Minibinder variants against a PemK/MazF family toxin

The target is a type II toxin-antitoxin system PemK/MazF family toxin from Chloroflexota.

Target sequence: MDIRQGDVFWITPNETNGIESDHIHPHVVIQVNAQNKVTVCALTTNLKRAKDPGNVLLDENEAGLPKQSVIVASQVSIVDATQLGEFIGTLKEQRIQQVLAGIRFLQTMTQHHE

Starting binder sequence: NKKSRKELLREGLELFVEIAEELVKYMKINNQDPEILFDYPLKELRKAIRNVFKDEEEEDIEAVLEYTSKKVEKVKNSKDKEKTVKEIKKML

Computed backbone of the complex, before any changes:
């Protein structure tokens, strides 16, 4: 039941008005917050996304993932811990630092665009 | 009114430094060749400048854009980008 930064989980997206949920997408835990809230960052198997600024390309089989994946630094969200599904694995510390750096970089680039 | 051209250039430099410091940190952690693509940070800096200075005269906005673009080129072409950003920061 302990959720830690760098843990990777399957998360089922909420239903969106009859749009077929193509199900579970892996997410990595960025921060465990108060009141059972967790900040997460989405993963994709669309490896072309590795070229996008801030993203991190993971190695094959890294962190227990069944397919090579990209961490999408622009897709950060806050979810309730009850939305976390099956635990997949945990990133190594170096990878966690890369993800955090990518997220901070994108936030800095966009914080003045309003 | 009534910020002067000099004051606007200083504010533009502040935005540049903020972005450039994070860019340098990101490149170091990712062990990336820092010369490959500066287009993304420059594009995002231009958006930030236009938003922050949206109420200023277009001529002043363009001056800030040109000034900060020269700073981007200076960092891009430098041997030690972190040191170069720190040197530019001292101009503030």
């Amino acid at each position: 039941m302990d959720i830690r930064q760098g843990d990777v989980f399957w998360i089922t997206p909420n239903e969106t008005n009859g749009i077929e949920s193509d199900h579970i997408h892996p997410h990595v835990v960025i921060q465990v917050n108060a009141q059972n809230k967790v900040t997460v960052c989405a993963l994709t198997t669309n490896l072309k996304r590795a070229k996008d600024p801030g993203n991190v390309l993971l190695d094959e089989n890294e962190a227990g993932l069944p397919k090579q994946s990209v961490i999408v630094a622009s897709q950060v969200s806050i979810v309730d811990a009850t939305q976390l599904g099956e635990f997949i694995g945990t990133l190594k510390e170096q990878r966690i630092q890369q993800v955090l750096a990518g997220i901070r970089f994108l936030q800095t680039m966009t914080q003045h665009h309003e | 009114n009534k910020k002067s051209r000099k004051e606007l250039l200083r504010e533009g430099l502040e935005l540049f430094v903020e972005i450039a410091e994070e860019l340098v940190k990101y490149m170091k952690i990712n062990n990336q060749d820092p010369e490959i693509l500066f287009d993304y940070p420059l594009k995002e800096l231009r958006k930030a400048i236009r938003n922050v200075f949206k109420d200023e005269e277009e001529e002043d906005i363009e001056a800030v854009l040109e000034y900060t673009s020269k700073k981007v080129e200076k960092v891009k072409n430098s041997k030690d980008k972190e040191k170069t950003v720190k040197e530019i920061k001292k101009m503030l």

Every structure and change in binding described here is computed rather than measured.

1. As long as I29T and E44Y are included, the binder is predicted to track the baseline closely (the baseline is the best design so far, here the starting one). In helix 1, T29 touches target Q98 and A101 as isoleucine does. In helix 2, Y44 keeps contact with target M109 and H113 and reaches T110, but gives up the glutamate's hydrogen bonds to H113. Gains and losses may cancel, and neither mutation is kept.

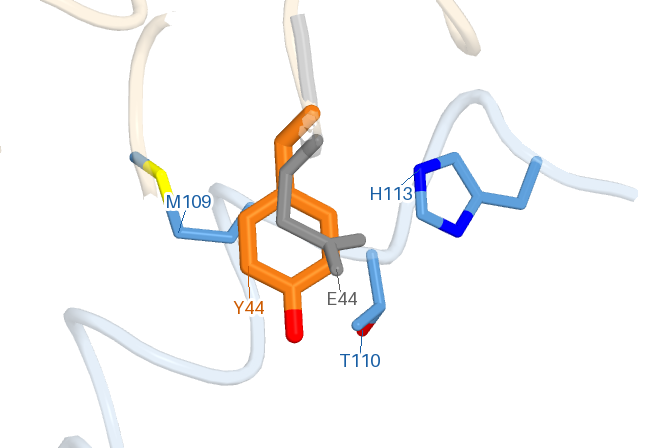
E44Y beside target M109, T110 and H113, with the old side chain gray, the new one orange and target residues blue. In every panel, a dashed line is a polar contact in that particular model; only those that persist from model to model count as bonds in the text.

2. I19Y signals a large gain in predicted affinity. The isoleucine, in helix 1, rests against target M109. Tyrosine preserves that contact, extends to target H112 and hydrogen-bonds to the M109 backbone, while binder E22 gains contact with target F105. A longer, aromatic side chain with a polar tip appears to suit a site offering both nonpolar surface and an accessible backbone. This variant becomes the baseline.

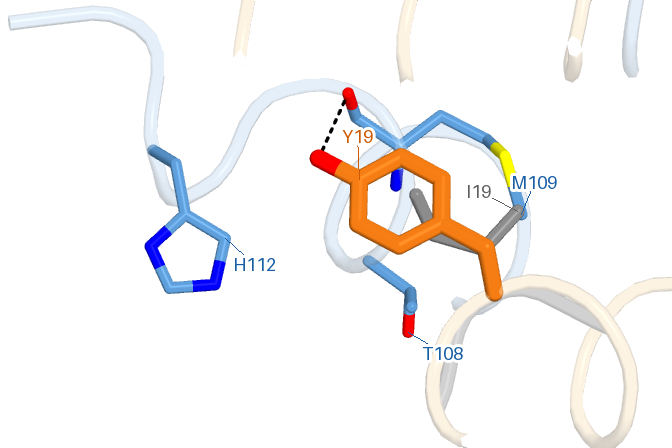
I19Y with target T108, M109 and H112.

3. Following L15I, the target is expected to be bound about as well as by the baseline. L15, in helix 1, lies against target H112, whereas isoleucine, which branches closer to the backbone, only grazes it. Close packing here seems to contribute little. Leucine stays.

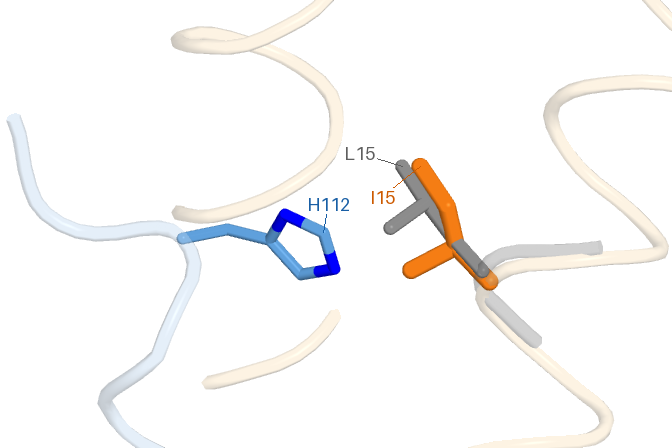
L15I with target H112.

4. With E22R, E44H and N51D included, the binder is predicted to fall far short of the baseline. Binder E22 forms a salt bridge with target R104, E44 touches target M109, and N51, in helix 2, hydrogen-bonds to the backbone of target H112 and E114. The variant has no reliable pose from which to read new contacts. Arginine facing R104 and aspartate near E114 could both be repelled, but their effects cannot be separated. All are discarded.

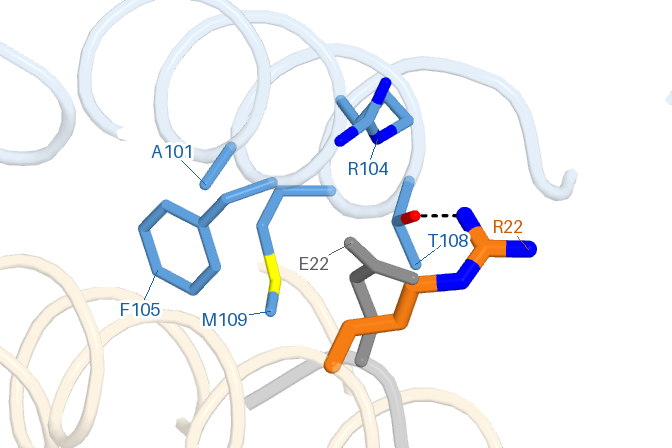
E22R with target R104, F105, T108 and M109.

5. E18K, Y19L and E22Y together point to a large loss of predicted affinity. These helix 1 mutations replace the residues that hydrogen-bond to target Q111 and H112 (E18), bond to the target M109 backbone (Y19) and pair with target R104 (E22). No dependable complex emerges, plausibly because so much polar anchoring goes at once. The baseline stands.

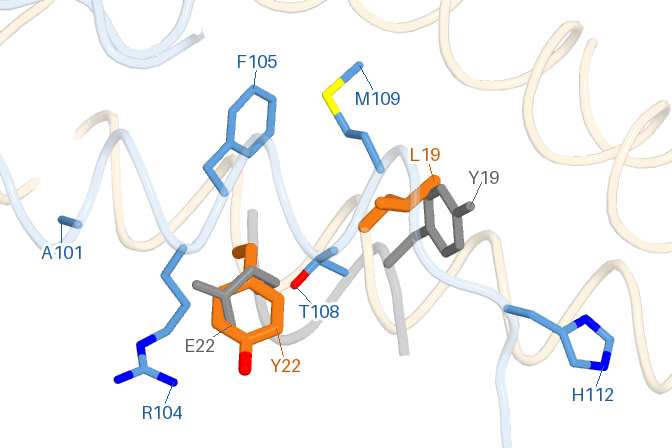
E22Y and Y19L with target R104, F105, M109 and H112.

6. Following L15W and A48L, modelled binding is far weaker than for the baseline. Binder L15 and A48 touch target H112 from helices 1 and 2, respectively. Enlarging both may crowd the histidine, though the variant's placement is too uncertain to show a clash. Neither is retained.

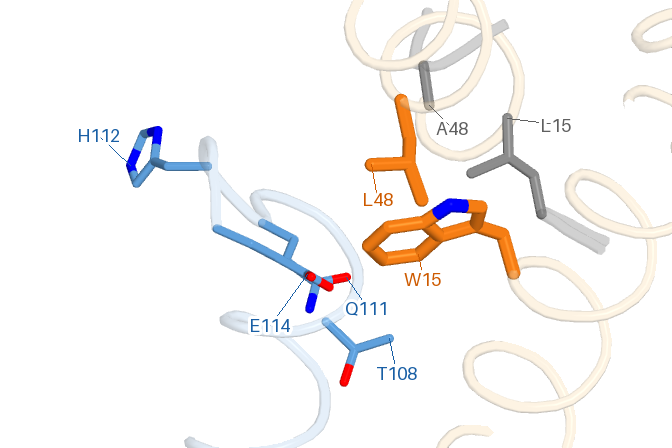
A48L and L15W with target T108, Q111, H112 and E114.

7. When E22D, E44L and A48L are present, the binder is expected to underperform the baseline by a wide margin. Aspartate keeps the charge of E22 but has less reach toward target R104. The leucines replace a charged residue beside target M109 and a small one beside target H112. The pose is unresolved. A48L recurs from variant 6, which casts suspicion on bulk there without isolating it. The set is dropped.

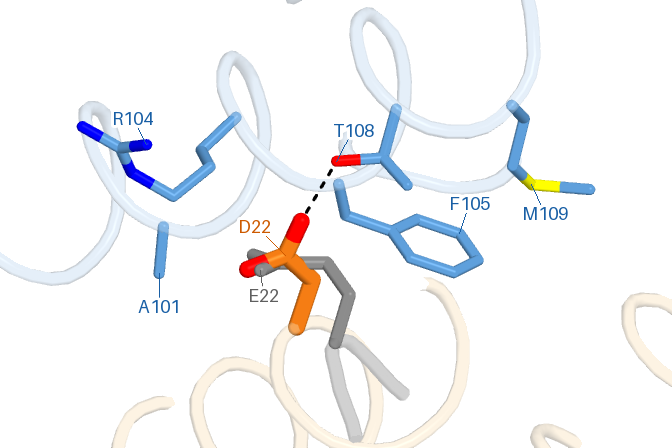
E22D with target R104, F105, T108 and M109.

8. The forecast for E18R, I29S and V52K is a large affinity loss. The charge is reversed at binder E18, the hydrogen-bond partner of target Q111 and H112. Serine removes nonpolar bulk beside target Q98 and A101, and lysine puts a charge where binder V52 meets target H112. Any of these could contribute, and no trustworthy pose is available to tell them apart. None carries forward.

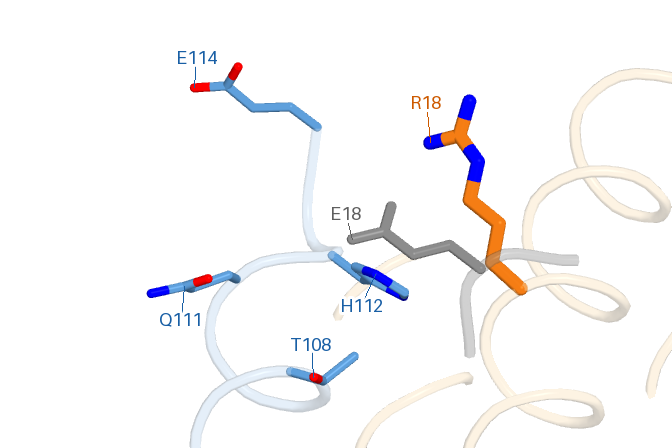
E18R with target T108, Q111, H112 and E114.

9. Following E22R alone, the target is predicted to be bound less well than by the baseline. Arginine still touches target T108 and M109, but loses the glutamate's salt bridge with R104 and its packing against R104 and F105. Placing like charges together is a likely cause. The loss is smaller than in variant 4, suggesting that the other mutations there add to the damage. E22 remains.

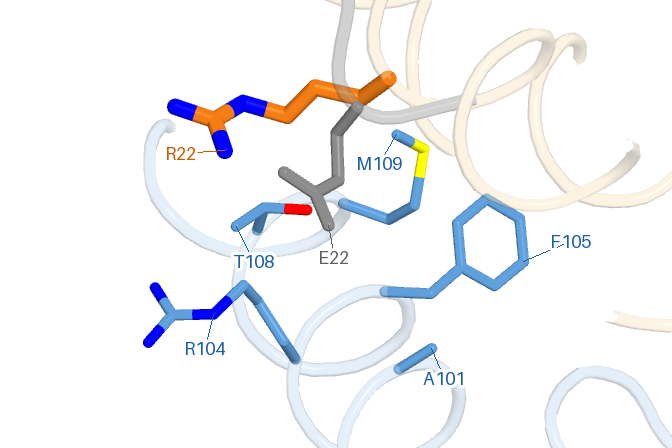
E22R with target A101, R104, F105, T108 and M109.

10. As long as I29M, E44N and N51S are included, the binder is expected to underperform the baseline. M29 additionally reaches target Q97 and makes a backbone hydrogen bond to Q98, and N44 bonds to target H113. S51, however, loses target E114. Binder Y19 shifts from target H112 toward T108, E18 loses its bond to H112, and E22 leaves target F105. These losses along helix 1 may outweigh the additions, and the variant is set aside.

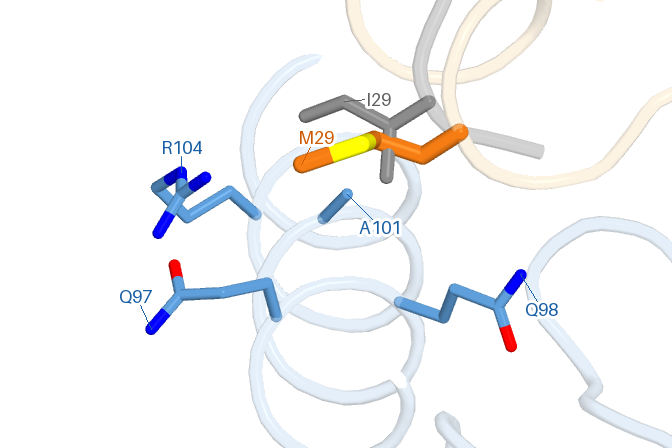
I29M with target Q97, Q98, A101 and R104.

11. L37M and E44S, both in helix 2, signal a gain in predicted affinity. Neither leucine nor methionine at 37 touches the target consistently. S44 keeps the glutamate's contact with target M109 and adds a backbone hydrogen bond to H113. Binder Q32, in a loop, also gains hydrogen bonds to the backbone of target D52 and G54. A small residue at 44 may let the helix settle more closely, although neither mutation is tested alone. Both enter the baseline.

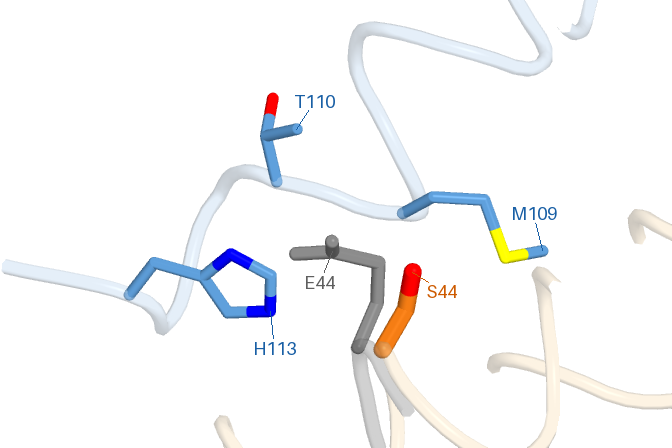
E44S with target M109, T110 and H113.

12. Following Y19G and E22R, computed binding is far weaker than for the baseline. Glycine removes the ring that covers target M109 and H112 and tends to destabilize a helix, while arginine removes the acidic partner of target R104. No credible pose results. Since E22R alone costs less in the preceding baseline, losing the tyrosine probably deepens the loss. Both are rejected.

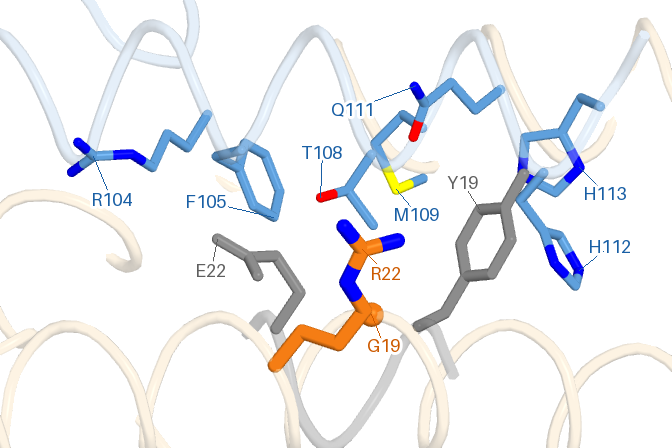
E22R and Y19G with target R104, F105, M109 and H112.

13. With M37L, P41M and K76Y included, the binder is predicted to outbind the baseline. The restored L37 packs against target P53 and F105, where methionine makes no lasting contact. M41 touches target M109, whereas proline touches both M109 and F105. Position 76, in helix 3, has no steady contact before or after. Because leucine at 37 earlier made no such contacts, removing the proline may let helix 2 present it better, but the credit is shared. All three carry forward.

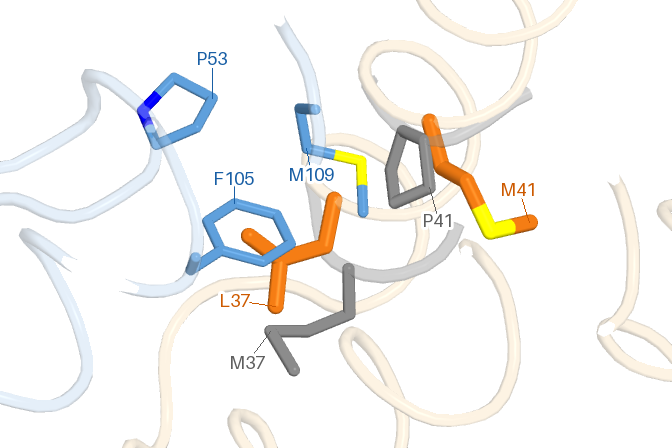
P41M and M37L with target P53, F105 and M109.

14. E18R, Y40N and K47S warn of a large loss in predicted affinity. Y40, in helix 2, spans target P53, F105, L106 and M109, but asparagine reaches only P53. R18 merely brushes target Q111 and H112, to which the glutamate hydrogen-bonds, while S47 still touches target H113 as lysine does. Binder Y19 also loses its bond to the M109 backbone. Lost nonpolar coverage and lost hydrogen bonds probably both matter. The baseline is unchanged.

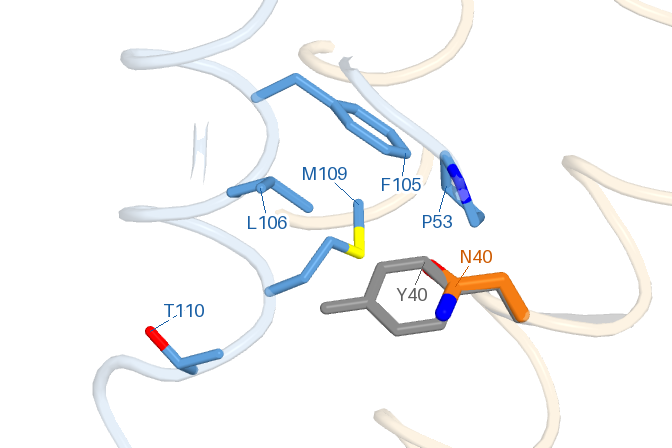
Y40N with target P53, F105, L106 and M109.

15. Following Y19W, L23M and A48I, the target is expected to be bound far less well than by the baseline. W19 keeps target M109 but leaves H112, and bonds to the backbone of T108 instead of M109. M23 preserves the leucine's contact with target F105, and I48 presses on H112, which alanine scarcely reaches. Binder S44 loses its hold on target M109 and H113. The added bulk may shift the target's C-terminal end, so aromaticity at 19 need not suffice. None is kept.

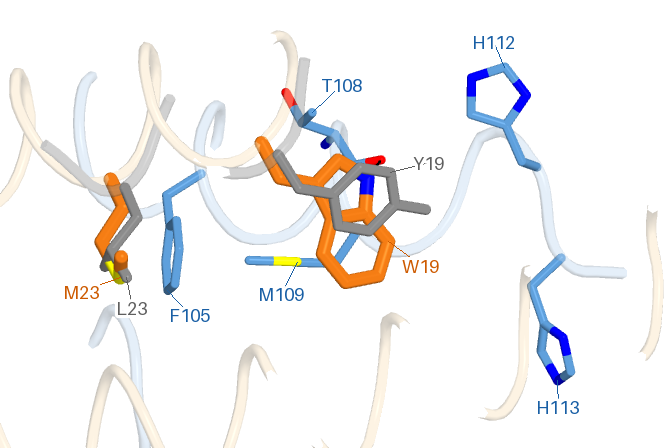
Y19W and L23M with target F105, T108, M109 and H112.

16. Once L15A, E18I and E22D are included, the binder is predicted to trail the baseline badly. A15 touches target H113 instead of H112, and I18 cannot make the glutamate's hydrogen bonds to Q111 and H112. D22 bonds to target T108 but loses F105. Binder Y19 also lets go of H112 and moves its backbone partner from M109 to Q111. Helix 1 appears to slip out of register with the target, and the mutations are discarded.

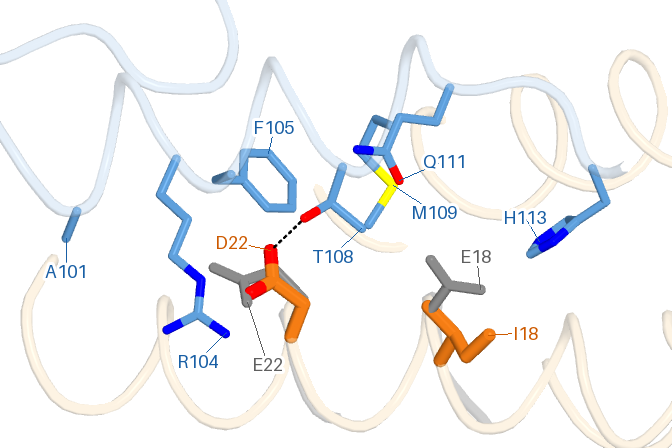
E22D and E18I with target F105, T108, Q111 and H113.

17. Y40A, M41I and N51H point to a loss of predicted affinity. A40 retains target P53 and M109 but loses F105 and L106. I41 adds F105 to the methionine's contact with M109, perhaps partly covering for the missing ring. H51 bonds to the backbone of target E114 instead of H112, and binder V52 loses contact with H112. The compensation seems incomplete, and the baseline stays.

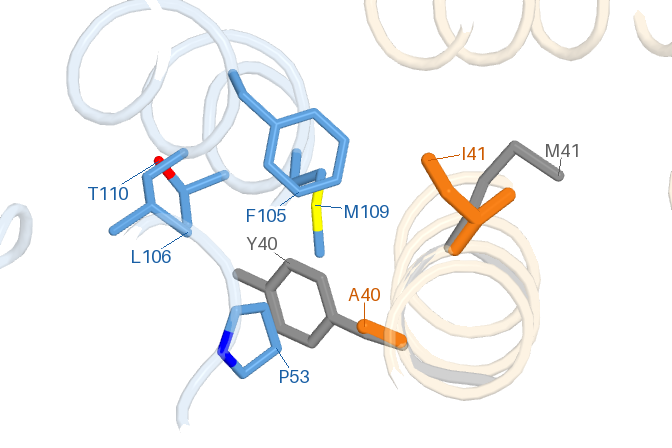
Y40A and M41I with target P53, F105, L106 and M109.

18. Following L23D, Q32V and V52N, modelled binding falls far below the baseline. Aspartate puts a charge where binder L23 meets the ring of target F105. Valine lacks the amide that suits binder Q32 to hydrogen bonding with the backbone of target A50, D52, G54 and N55. Asparagine makes the contact with target H112 polar. Each is a plausible liability, but the variant cannot be placed with confidence. None is adopted.

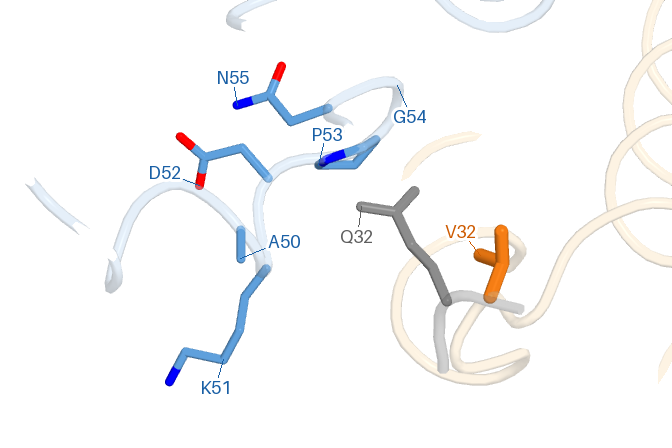
Q32V, with the variant laid onto the baseline's pose, beside target A50, D52, G54 and N55.

19. As long as K47T and N51E are included, the binder is predicted to stay about level with the baseline. T47 keeps only a faint contact with target H113, and E51 loses the asparagine's bond to the H112 backbone and its packing on H113. Binder L15 and E18 lose their hold on target H112 while A48 gains contact with it, and Y19 bonds to the backbone of T108 instead of M109. The contacts do not explain why this costs so little. The baseline is retained.

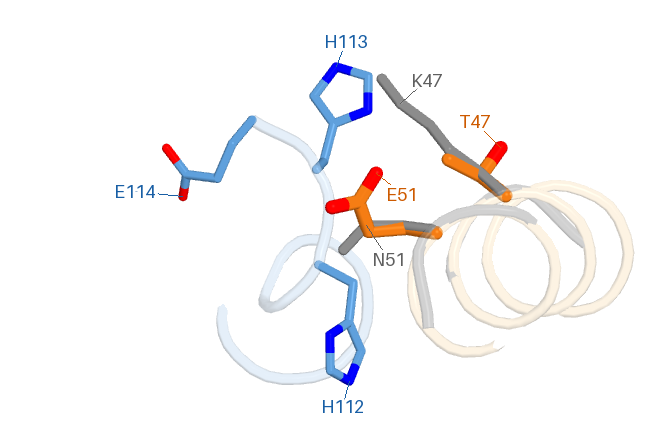
N51E and K47T with target H112, H113 and E114.

The best design is variant 13, predicted to bind far better than the starting binder. It carries I19Y, P41M, E44S and K76Y, with position 37 back at leucine.

Final binder sequence: NKKSRKELLREGLELFVEYAEELVKYMKINNQDPEILFDYMLKSLRKAIRNVFKDEEEEDIEAVLEYTSKKVEKVYNSKDKEKTVKEIKKML

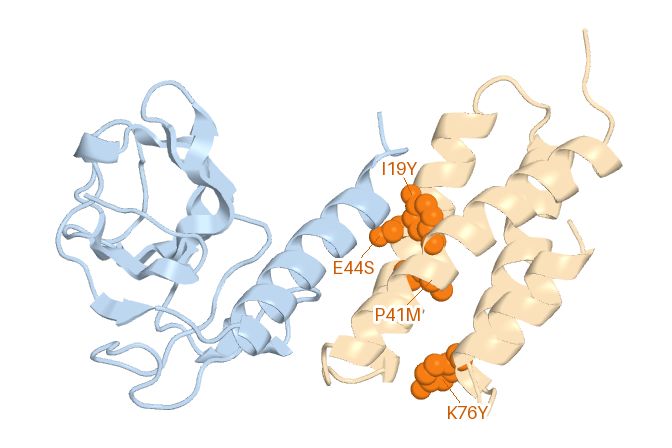
The final complex, with the target pale blue, the binder pale orange and side chains that differ from the start shown as orange spheres.

The predictions favor a binder that covers the target's nonpolar surface at P53, F105, L106 and M109 and surrounds it with hydrogen bonds. The clearest preference is tyrosine at binder position 19, against target M109 and H112. Glutamate is preferred to arginine at 22, near target R104, although the final model no longer shows that salt bridge. Binder Y40, L23, L37 and M41 supply nonpolar coverage, and Y26, which is never varied, lies against target G54, A101, G102 and F105. At the edges, the best design uses E18 to bond with target Q111 and H112, Q32 to bond with the backbone of the target loop around G54, and a small serine at 44.

The predictions disfavor arginine at binder position 22 and, on the weaker evidence of combined mutations, replacing E18, Y19 or Q32, shrinking Y40, adding bulk at 48, and putting charged or polar residues at 23 or 52. They tolerate isoleucine at 15, threonine at 29 paired with tyrosine at 44, and threonine at 47 paired with glutamate at 51.